# Designing a nanobody against an Iodobacter DUF6869 protein

The target is a DUF6869 domain-containing protein from Iodobacter, or possibly one domain of it: MNQPPVISPELISAWIKIQHAGAESEIADQLWWAWEEVFFFSQKNPEHTFAFILATLREDSSNKIMANLSAGPLEDLIENFGESMIEKIEQEAKTNPLFASLLGGVWQGSTPDEIWSRVTAAWDRRGWDGLPDE

The starting binder is a nanobody (VHH): QVQLQESGGGVVGPGGSLRLACAFSGRDVTILYIAWFRQTPGEERDFVAAINWKRGSTSYGDFVEGRFTITRDNAKNTVNLQMNFLKPEDTADYYCAAIVPKREYGARHYWGQGTQVTVSS

Folding the sequences together gives this model.
Amino acid sequence: MNQPPVISPELISAWIKIQHAGAESEIADQLWWAWEEVFFFSQKNPEHTFAFILATLREDSSNKIMANLSAGPLEDLIENFGESMIEKIEQEAKTNPLFASLLGGVWQGSTPDEIWSRVTAAWDRRGWDGLPDE
Amino acid sequence: QVQLQESGGGVVGPGGSLRLACAFSGRDVTILYIAWFRQTPGEERDFVAAINWKRGSTSYGDFVEGRFTITRDNAKNTVNLQMNFLKPEDTADYYCAAIVPKREYGARHYWGQGTQVTVSS
């Protein structure tokens, strides 16, 4: 039913720059509009959030981006929209090893146990040992 | 690190109004947003409203349709949600959240305990 949303390359580039520079940087201040746009997608638009995650992962899969995608928009997507999105998450993890790896960085937070068990069944946590959840 | 307490929930008839308040406290923590979410049993949380703590800009969930207004009082560390023209569909537990930065992982939510709003016919 839903058409995949088109995510602006400018948004992706700006968001990536913030993550590499750090949230306290001058770059983050200048590009705050991008952080804010992604944050609010993650609160109210699961299809946009999912598309953003996949497009960003294709652009930059460095450790910093993987950590921040997983702890930020992916974790928000699962916490806020896990019931409606879990099937798409499972299907993507089966066919995209990089996404399965990204999923391994998510922490449960307030995600209901029944959704969480499906997340942990789908992920690939190799390489994630020692990442902080705070 | 951040503690939040909601108040102002209750029972009201359709078309009525309620004003929710969120009082929060925390030391050495930068607040990015204070937000309201709502949830009914067995359903996912719905985003209701958020206010940028420093800048005062606001964002609303689509279902709000201009009926709710989020405001802040920086001096008192409080955020209010004025809810007008309430419908039975607005019945839910309403949660306040503080959104704070994570150094490496973006943003973290700190949640209040919730306050029940019931719109009964």
């Amino acid at each position: 039913m839903n058409q995949p949303p088109v995510i602006s390359p400018e948004l992706i580039s700006a968001w990536i720059k913030i993550q590499h520079a750090g949230a306290e940087s001058e770059i983050a201040d200048q590009l705050w509009w991008a952080w804010e746009e992604v944050f609010f997608f993650s609160q109210k638009n699961p299809e946009h959030t999912f598309a953003f995650i996949l497009a960003t992962l294709r652009e930059d899969s460095s450790n910093k981006i993987m950590a921040n995608l997983s702890a930020g928009p992916l974790e928000d997507l699962i916490e806020n929209f896990g019931e409606s999105m879990i099937e798409k998450i499972e299907q993507e993890a089966k066919t995209n090893p990089l996404f399965a790896s990204l999923l391994g960085g998510v922490w449960q937070g307030s995600t209901p146990d029944e959704i969480w068990s499906r997340v942990t069944a789908a992920w690939d946590r190799r390489g994630w040992d020692g990442l902080p959840d705070e | 690190q951040v503690q939040l307490q909601e108040s102002g929930g209750g029972v009201v008839g359709p078309g009525g109004s309620l004003r929710l308040a969120c009082a929060f406290s925390g030391r050495d923590v930068t607040i990015l947003y204070i937000a309201w979410f709502r949830q009914t049993p067995g359903e996912e949380r719905d985003f209701v409203a958020a206010i940028n703590w420093k800048r005062g800009s606001t964002s609303y969930g689509d279902f709000v349709e201009g009926r709710f207004t989020i405001t802040r009082d920086n001096a008192k560390n409080t955020v209010n949600l004025q809810m007008n023209f309430l419908k039975p569909e607005d019945t839910a537990d309403y949660y306040c959240a503080a959104i704070v930065p994570k150094r490496e992982y973006g943003a973290r939510h700190y949640w209040g305990q919730g306050t029940q709003v019931t719109v009964s016919s």

The target site is mostly helical. It combines aromatic residues (W32, W35, F39, F40 and, in a loop, W107) with many acidic ones (E24, D29, E36, E75, D76, E79) and other polar side chains (Q43, K44, N80). The starting nanobody has no reliably predicted position on the target.

All structures and binding outcomes here are computational predictions, and none comes from an assay. Residues are numbered sequentially along each chain, not by an antibody scheme.

## 1. Y33N

Problem: What happens when Y33, in the binder's CDR1 loop, becomes asparagine?

Solution: Y33N is predicted to impair binding relative to the starting design. A small amide replaces a broad aromatic ring, but neither complex is modelled reliably enough to identify a lost contact.

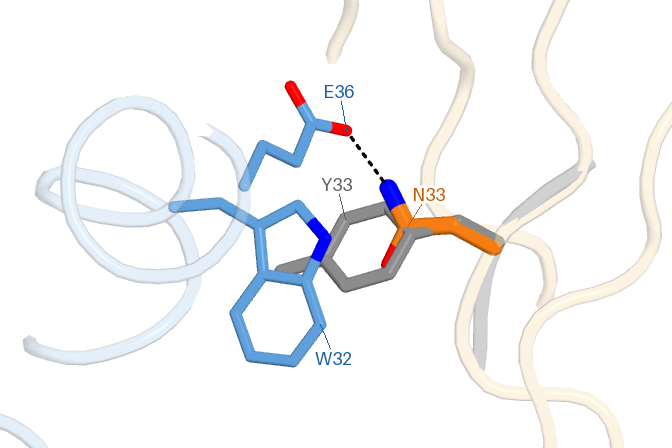
Y33N near target W32 and E36, with the old binder laid onto the new pose, the old side chain gray, the new one orange and target residues blue. Throughout, dashed lines are the polar contacts of just the one model drawn; the text follows the consensus of the predictions, so the two can differ.

## 2. Y33S

Problem: How does serine fare at the same binder position?

Solution: Y33S is inferior to the starting design by the score. Serine keeps a hydroxyl but gives up the ring and its reach. The binder's placement remains uncertain, so contacts cannot explain the decline.

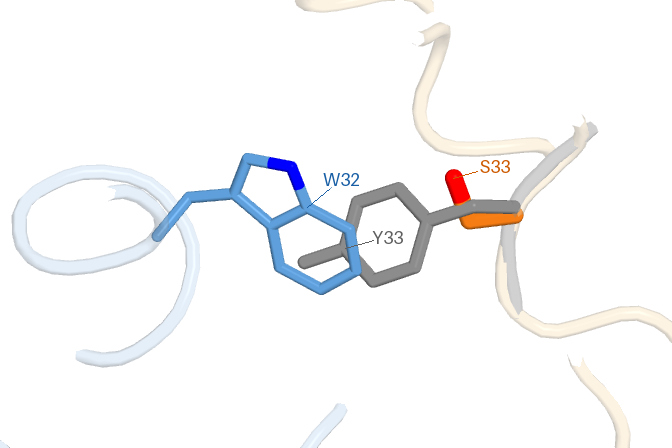
Y33S beside target W32, with the old binder overlaid on the new pose.

## 3. Y33R

Problem: What if binder Y33 becomes a long, positively charged arginine?

Solution: Y33R leaves computed binding about the same and is not kept. Since both small replacements do worse, side-chain size may matter here, though no dependable structure supports that inference.

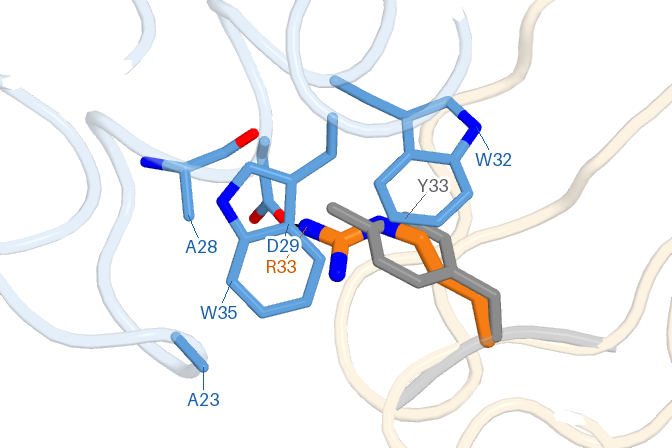
Y33R among target A23, D29, W32 and W35, with the old binder overlaid on the new pose.

## 4. G106S

Problem: What does replacing G106 with serine do in the binder's CDR3?

Solution: G106S is roughly level with the starting design by the score and is set aside. Serine adds a small polar side chain and limits backbone freedom, but the nanobody still has no well-defined placement.

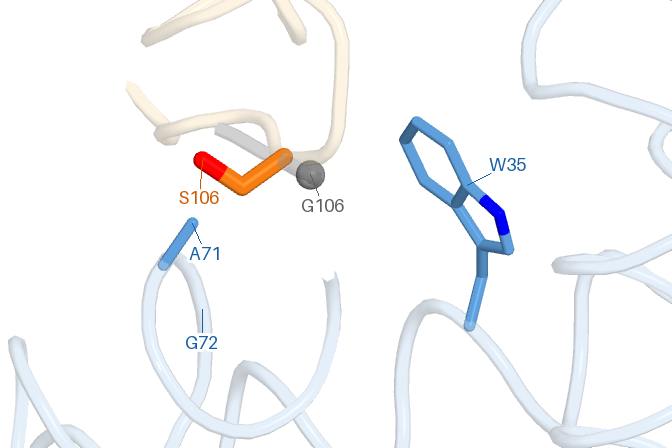
G106S with target W35, A71 and G72.

## 5. S59G

Problem: What follows when S59, in the binder's CDR2, becomes glycine?

Solution: With S59G, computed binding goes up sharply, making this the best design so far. The complex is now modelled with confidence, and binder G59 just grazes target F40. Glycine has no side chain to offer, so the gain may come from making room near that ring or from letting the backbone adjust.

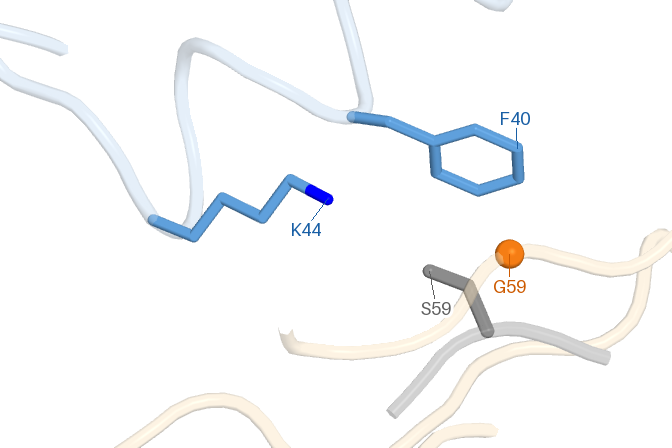
S59G with target F40 and K44.

## 6. H109R

Problem: With G59 in place, how does arginine compare with H109 in the binder's CDR3?

Solution: H109R is predicted to improve binding and is carried forward. The histidine hydrogen-bonds to target Q43. Arginine keeps that bond, adds one to target N80, and lies against target E79 in a salt bridge. Its length and positive charge appear to suit this acidic patch.

The whole binder also shifts, so the gain may not be purely local. Binder L32 now meets target W35, and binder Y33 and R45 hydrogen-bond to target W32 and S110, respectively. Binder Y105 leaves target A71.

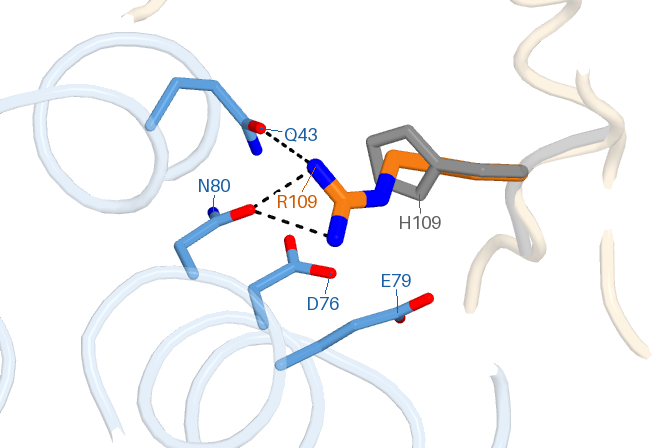
H109R with target Q43, D76, E79 and N80, the old binder overlaid on the new pose.

## 7. E104P and R109F

Problem: What comes of pairing E104P with R109F in the binder's CDR3?

Solution: Computed binding goes down steeply, and the pair is discarded. Beforehand, binder E104 only brushes target A23, while R109 engages target Q43, E79 and N80. Afterward, the binder cannot be placed reliably. Phenylalanine cannot supply arginine's polar bonds, and proline may distort the loop, but their effects are not separated here.

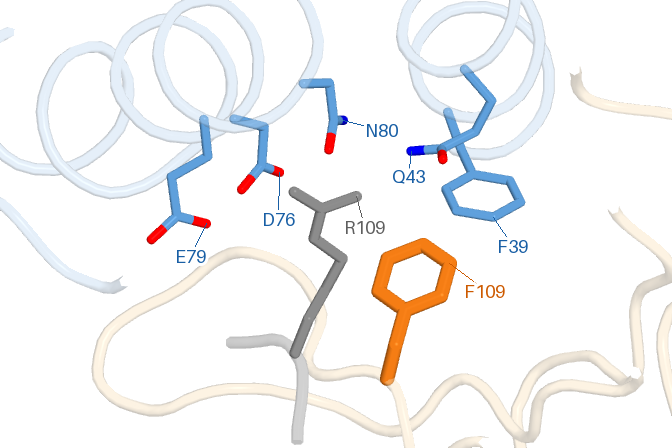
R109F with target F39, Q43, D76, E79 and N80.

## 8. P101Y and R103V

Problem: What comes of pairing P101Y with R103V in the same loop?

Solution: This variant is far superior by the score and becomes the best design so far. Binder P101 has no lasting contact, whereas Y101 rests against target A23 and E24 and hydrogen-bonds to the A23 backbone. Binder R103 lies against target P132, but V103 has no regular partner.

Elsewhere, binder T30 gains a hydrogen bond to target E24, and binder Y33 settles against target W32. Binder Y105 moves from target Q19 and N68 to W107, and binder K102 loses its salt bridge with target E75. The new tyrosine is a plausible contributor, but the credit belongs to the pair.

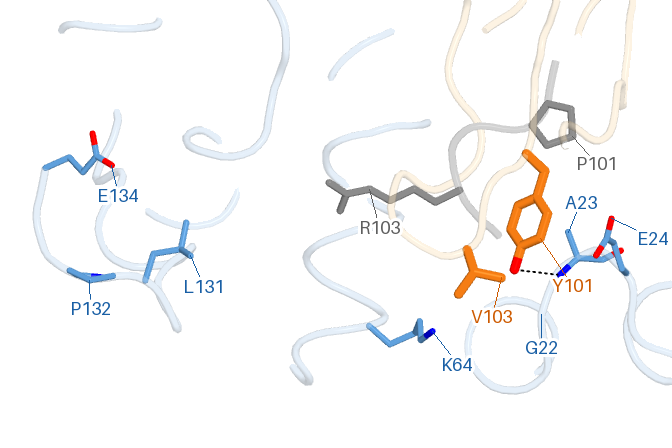
P101Y and R103V with target residues including G22, A23, E24 and P132.

## 9. R108Q

Problem: How does neutral glutamine compare with R108 in the binder's CDR3?

Solution: R108Q is predicted to impair binding severely and is rejected. Arginine lies against target A71 and W107, forms a salt bridge with E75, and hydrogen-bonds to the target backbone at G105. Glutamine holds none of these contacts, probably because it is shorter and uncharged. Binder Y33, Y101 and Y105 lose contacts too, suggesting that R108 helps seat the wider interface.

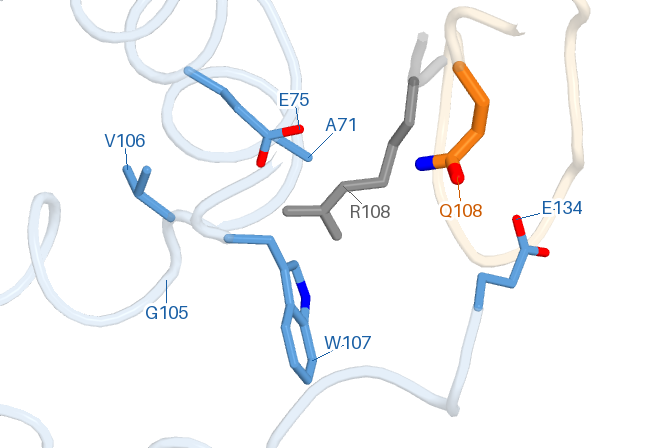
R108Q with target A71, E75, G105, V106 and W107.

## 10. L32Y and G59S

Problem: What happens when the binder takes L32Y in CDR1 together with G59S in CDR2?

Solution: Computed binding goes down a long way, and neither mutation is kept. Like leucine, binder Y32 contacts target W32 and W35. Binder S59 gains a hydrogen bond to target K44 and, along with binder Y33, presses against target F40.

However, binder F47 loses its contact with F40, and hydrogen bonds vanish from binder T30 to target E24 and from binder E44 to the target G82 backbone. The earlier S59G result makes serine a suspect, although the bulkier Y32 may contribute.

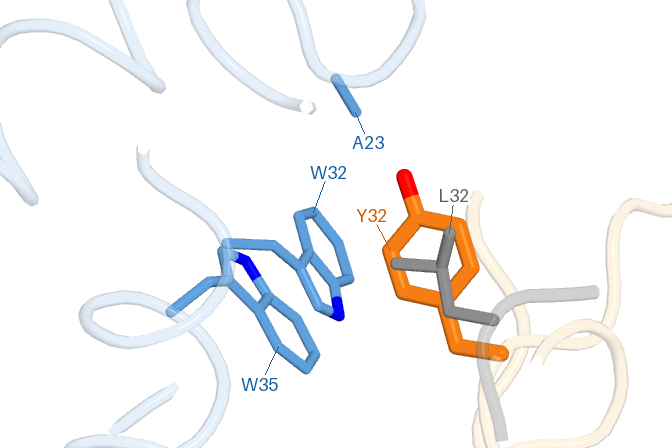
L32Y with target A23, W32 and W35.

## 11. R109H

Problem: Now that CDR3 carries Y101 and V103, what does histidine do at binder position 109?

Solution: R109H is inferior by the score, so arginine stays. Histidine hydrogen-bonds to target Q43 and D76, but lacks the bond to N80 and the salt bridges that arginine now makes with both D76 and E79. Packing is also lost between binder Y33 and target W32, and between binder W111 and target E79. Charge and reach again seem to matter.

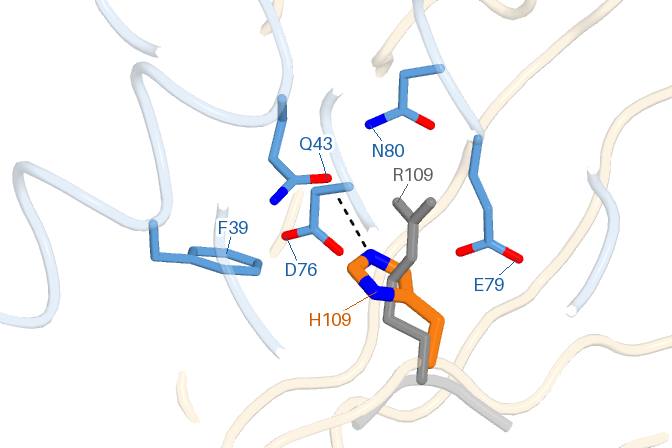
R109H with target F39, Q43, D76, E79 and N80.

## 12. Y33H and G59D

Problem: How does the binder respond to Y33H combined with G59D?

Solution: The pair is predicted to impair binding greatly and is dropped. Binder Y33 nestles among target W32, W35, E36 and F39, hydrogen-bonding to W32 and E36. The smaller histidine keeps only the F39 contact.

Binder D59 meets target F40 and forms a salt bridge with K44, and binder R55 gains a bond to the target D29 backbone. Yet binder L32 and Y101 lose contacts, and binder F47 again parts from target F40. A side chain at position 59 may displace F47, but neither mutation can be blamed alone.

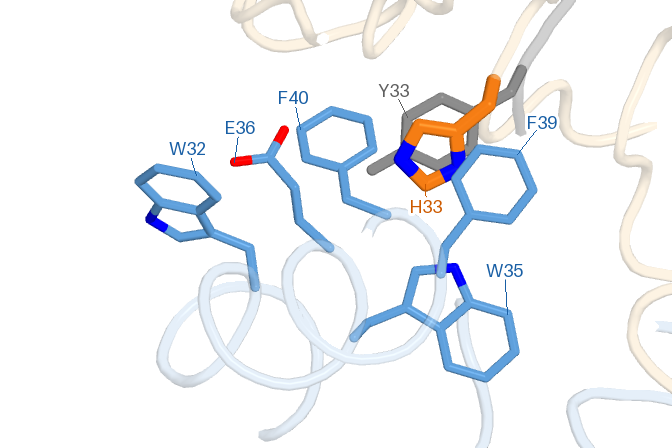
Y33H with target W32, W35, E36, F39 and F40.

## 13. Y101F

Problem: What is the effect of Y101F, which removes this binder tyrosine's hydroxyl?

Solution: Computed binding goes down, and tyrosine is retained. Phenylalanine still touches target A23 but loses the hydrogen bond to its backbone and the contact with target E24. The hydroxyl probably both supplies a bond and positions the ring.

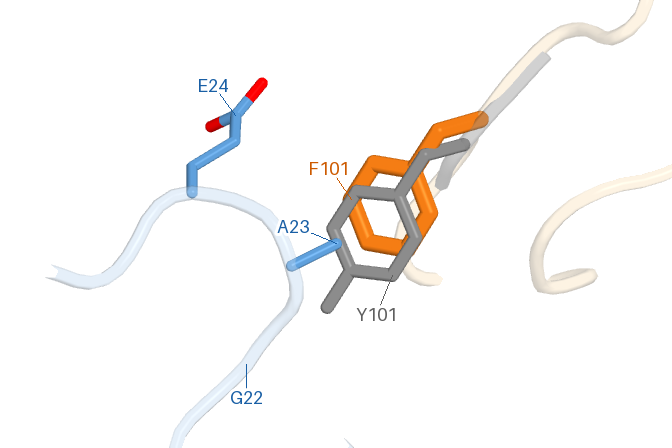
Y101F with target G22, A23 and E24.

## 14. R108D and R109Y

Problem: What if the binder's adjacent arginines change together, as R108D and R109Y?

Solution: The variant is far inferior by the score and is not adopted. Binder D108 keeps none of arginine's contacts, and its charge may be repelled by target E75. Binder Y109 hydrogen-bonds to target Q43 and D76 and leans on D76, but cannot form salt bridges. Binder Y33, F47 and Y101 also lose packing. Both mutations may contribute to the decline.

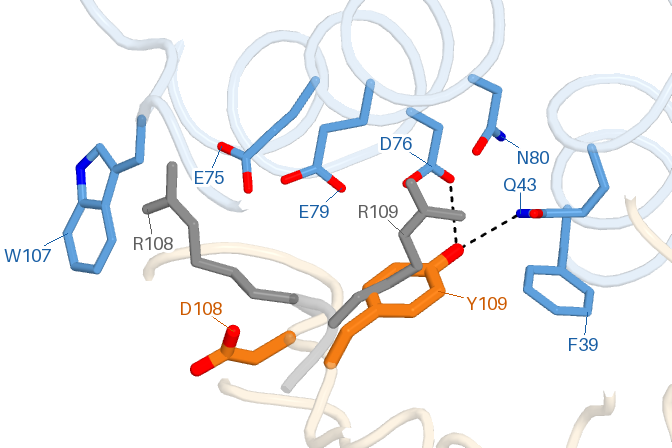
R108D and R109Y with target Q43, E75, D76, E79, N80 and W107.

## 15. R108W

Problem: How does a large aromatic tryptophan fare in place of binder R108?

Solution: With R108W, computed binding goes down sharply, so arginine remains. Tryptophan preserves contact with target W107 but not with A71, E75 or G105. Binder Y33, R109 and W111 lose contacts as well. Bulk against the target's ring seems a poor substitute for arginine's polar bonds.

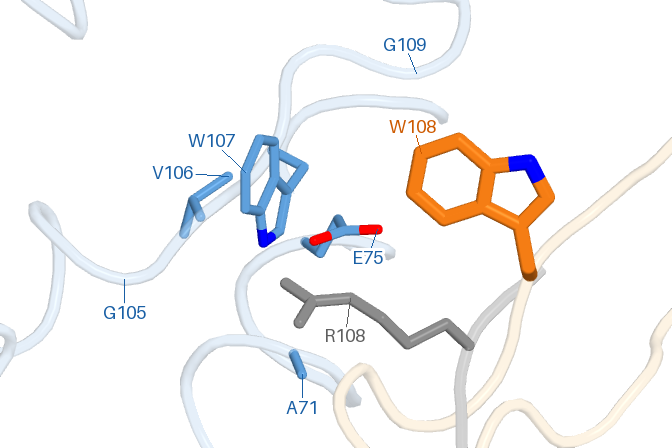
R108W with target A71, E75, G105, V106 and W107.

## 16. Y105G

Problem: What happens when Y105, in the binder's CDR3, is reduced to glycine?

Solution: Y105G leaves predicted binding essentially unchanged, and the best design so far keeps tyrosine. The ring's contact with target W107 disappears, and glycine only skims target N68 and A71. That contact may be worth little, or added flexibility may offset its loss.

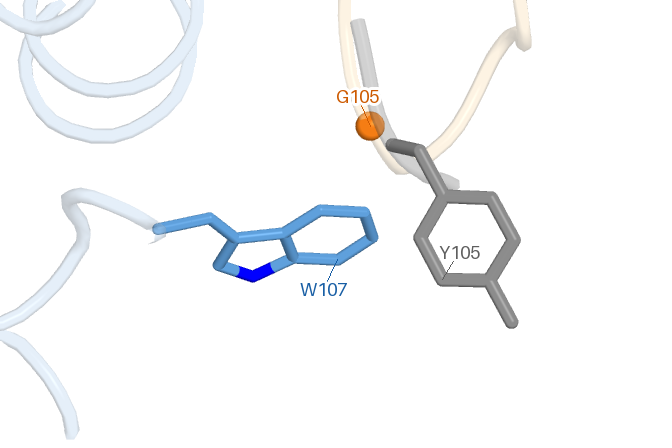
Y105G beside target W107.

## 17. R108F

Problem: What does phenylalanine do at binder position 108?

Solution: R108F is predicted to impair binding heavily and is not kept. The ring finds no stable partner, giving up arginine's contacts with target A71, E75, G105 and W107. Binder T30, Y33 and Y101 also lose contacts. As with glutamine, aspartate and tryptophan, the likely deficit is a positive charge on a long, flexible side chain.

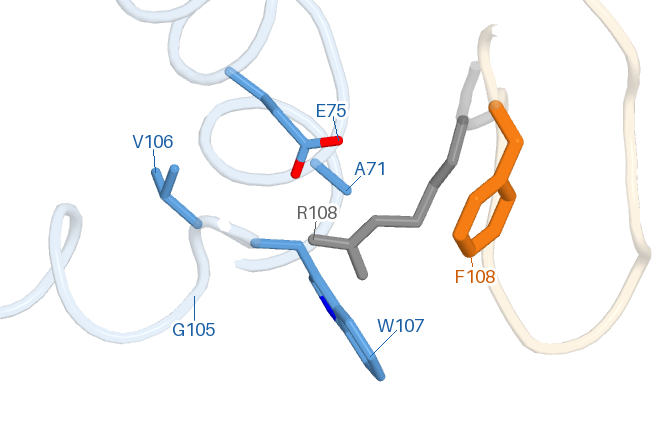
R108F with target A71, E75, G105, V106 and W107.

## What this target wants from a binder

The best design overall carries S59G, P101Y, R103V and H109R: QVQLQESGGGVVGPGGSLRLACAFSGRDVTILYIAWFRQTPGEERDFVAAINWKRGSTGYGDFVEGRFTITRDNAKNTVNLQMNFLKPEDTADYYCAAIVYKVEYGARRYWGQGTQVTVSS

It is far superior to the starting design by the score, and its interface is predicted with confidence.

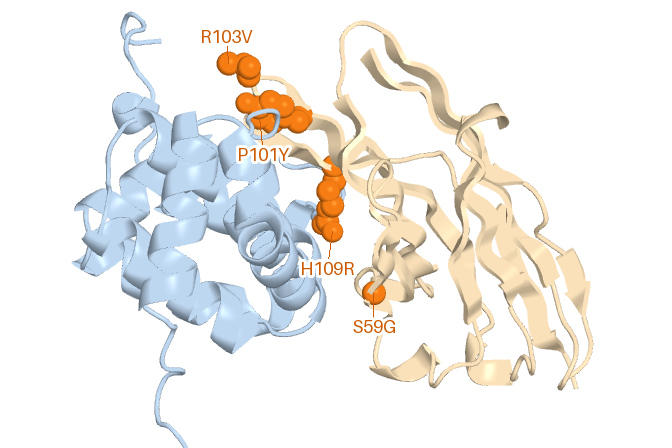
The whole final complex, with the target pale blue, the binder pale orange and the side chains that differ from the start as orange spheres.

The predictions favor arginines at binder positions 108 and 109, facing the target's acidic E75, D76 and E79. R108 looks especially demanding, since every replacement tried brings a large computed loss.

They also favor tyrosines that combine packing with hydrogen bonds: binder Y101 at target A23 and E24, and binder Y33 along target W32, W35, E36 and F39. The evidence for Y33 is less direct, because arginine matches it in the starting design. Glycine is preferred at binder position 59, perhaps leaving room for framework F47 against target F40. Binder L32 against the target's W32 and W35, and salt bridges from binder R55 and D62 to target D29 and K44, extend the modelled interface, though none is tested alone. The ring of binder Y105 appears dispensable.

The predictions disfavor neutral or acidic replacements for the two CDR3 arginines, small polar residues at binder position 33, a side chain at 59, and loss of the hydroxyl at 101. A new hydrogen bond or salt bridge does not ensure better computed binding when contacts elsewhere are lost.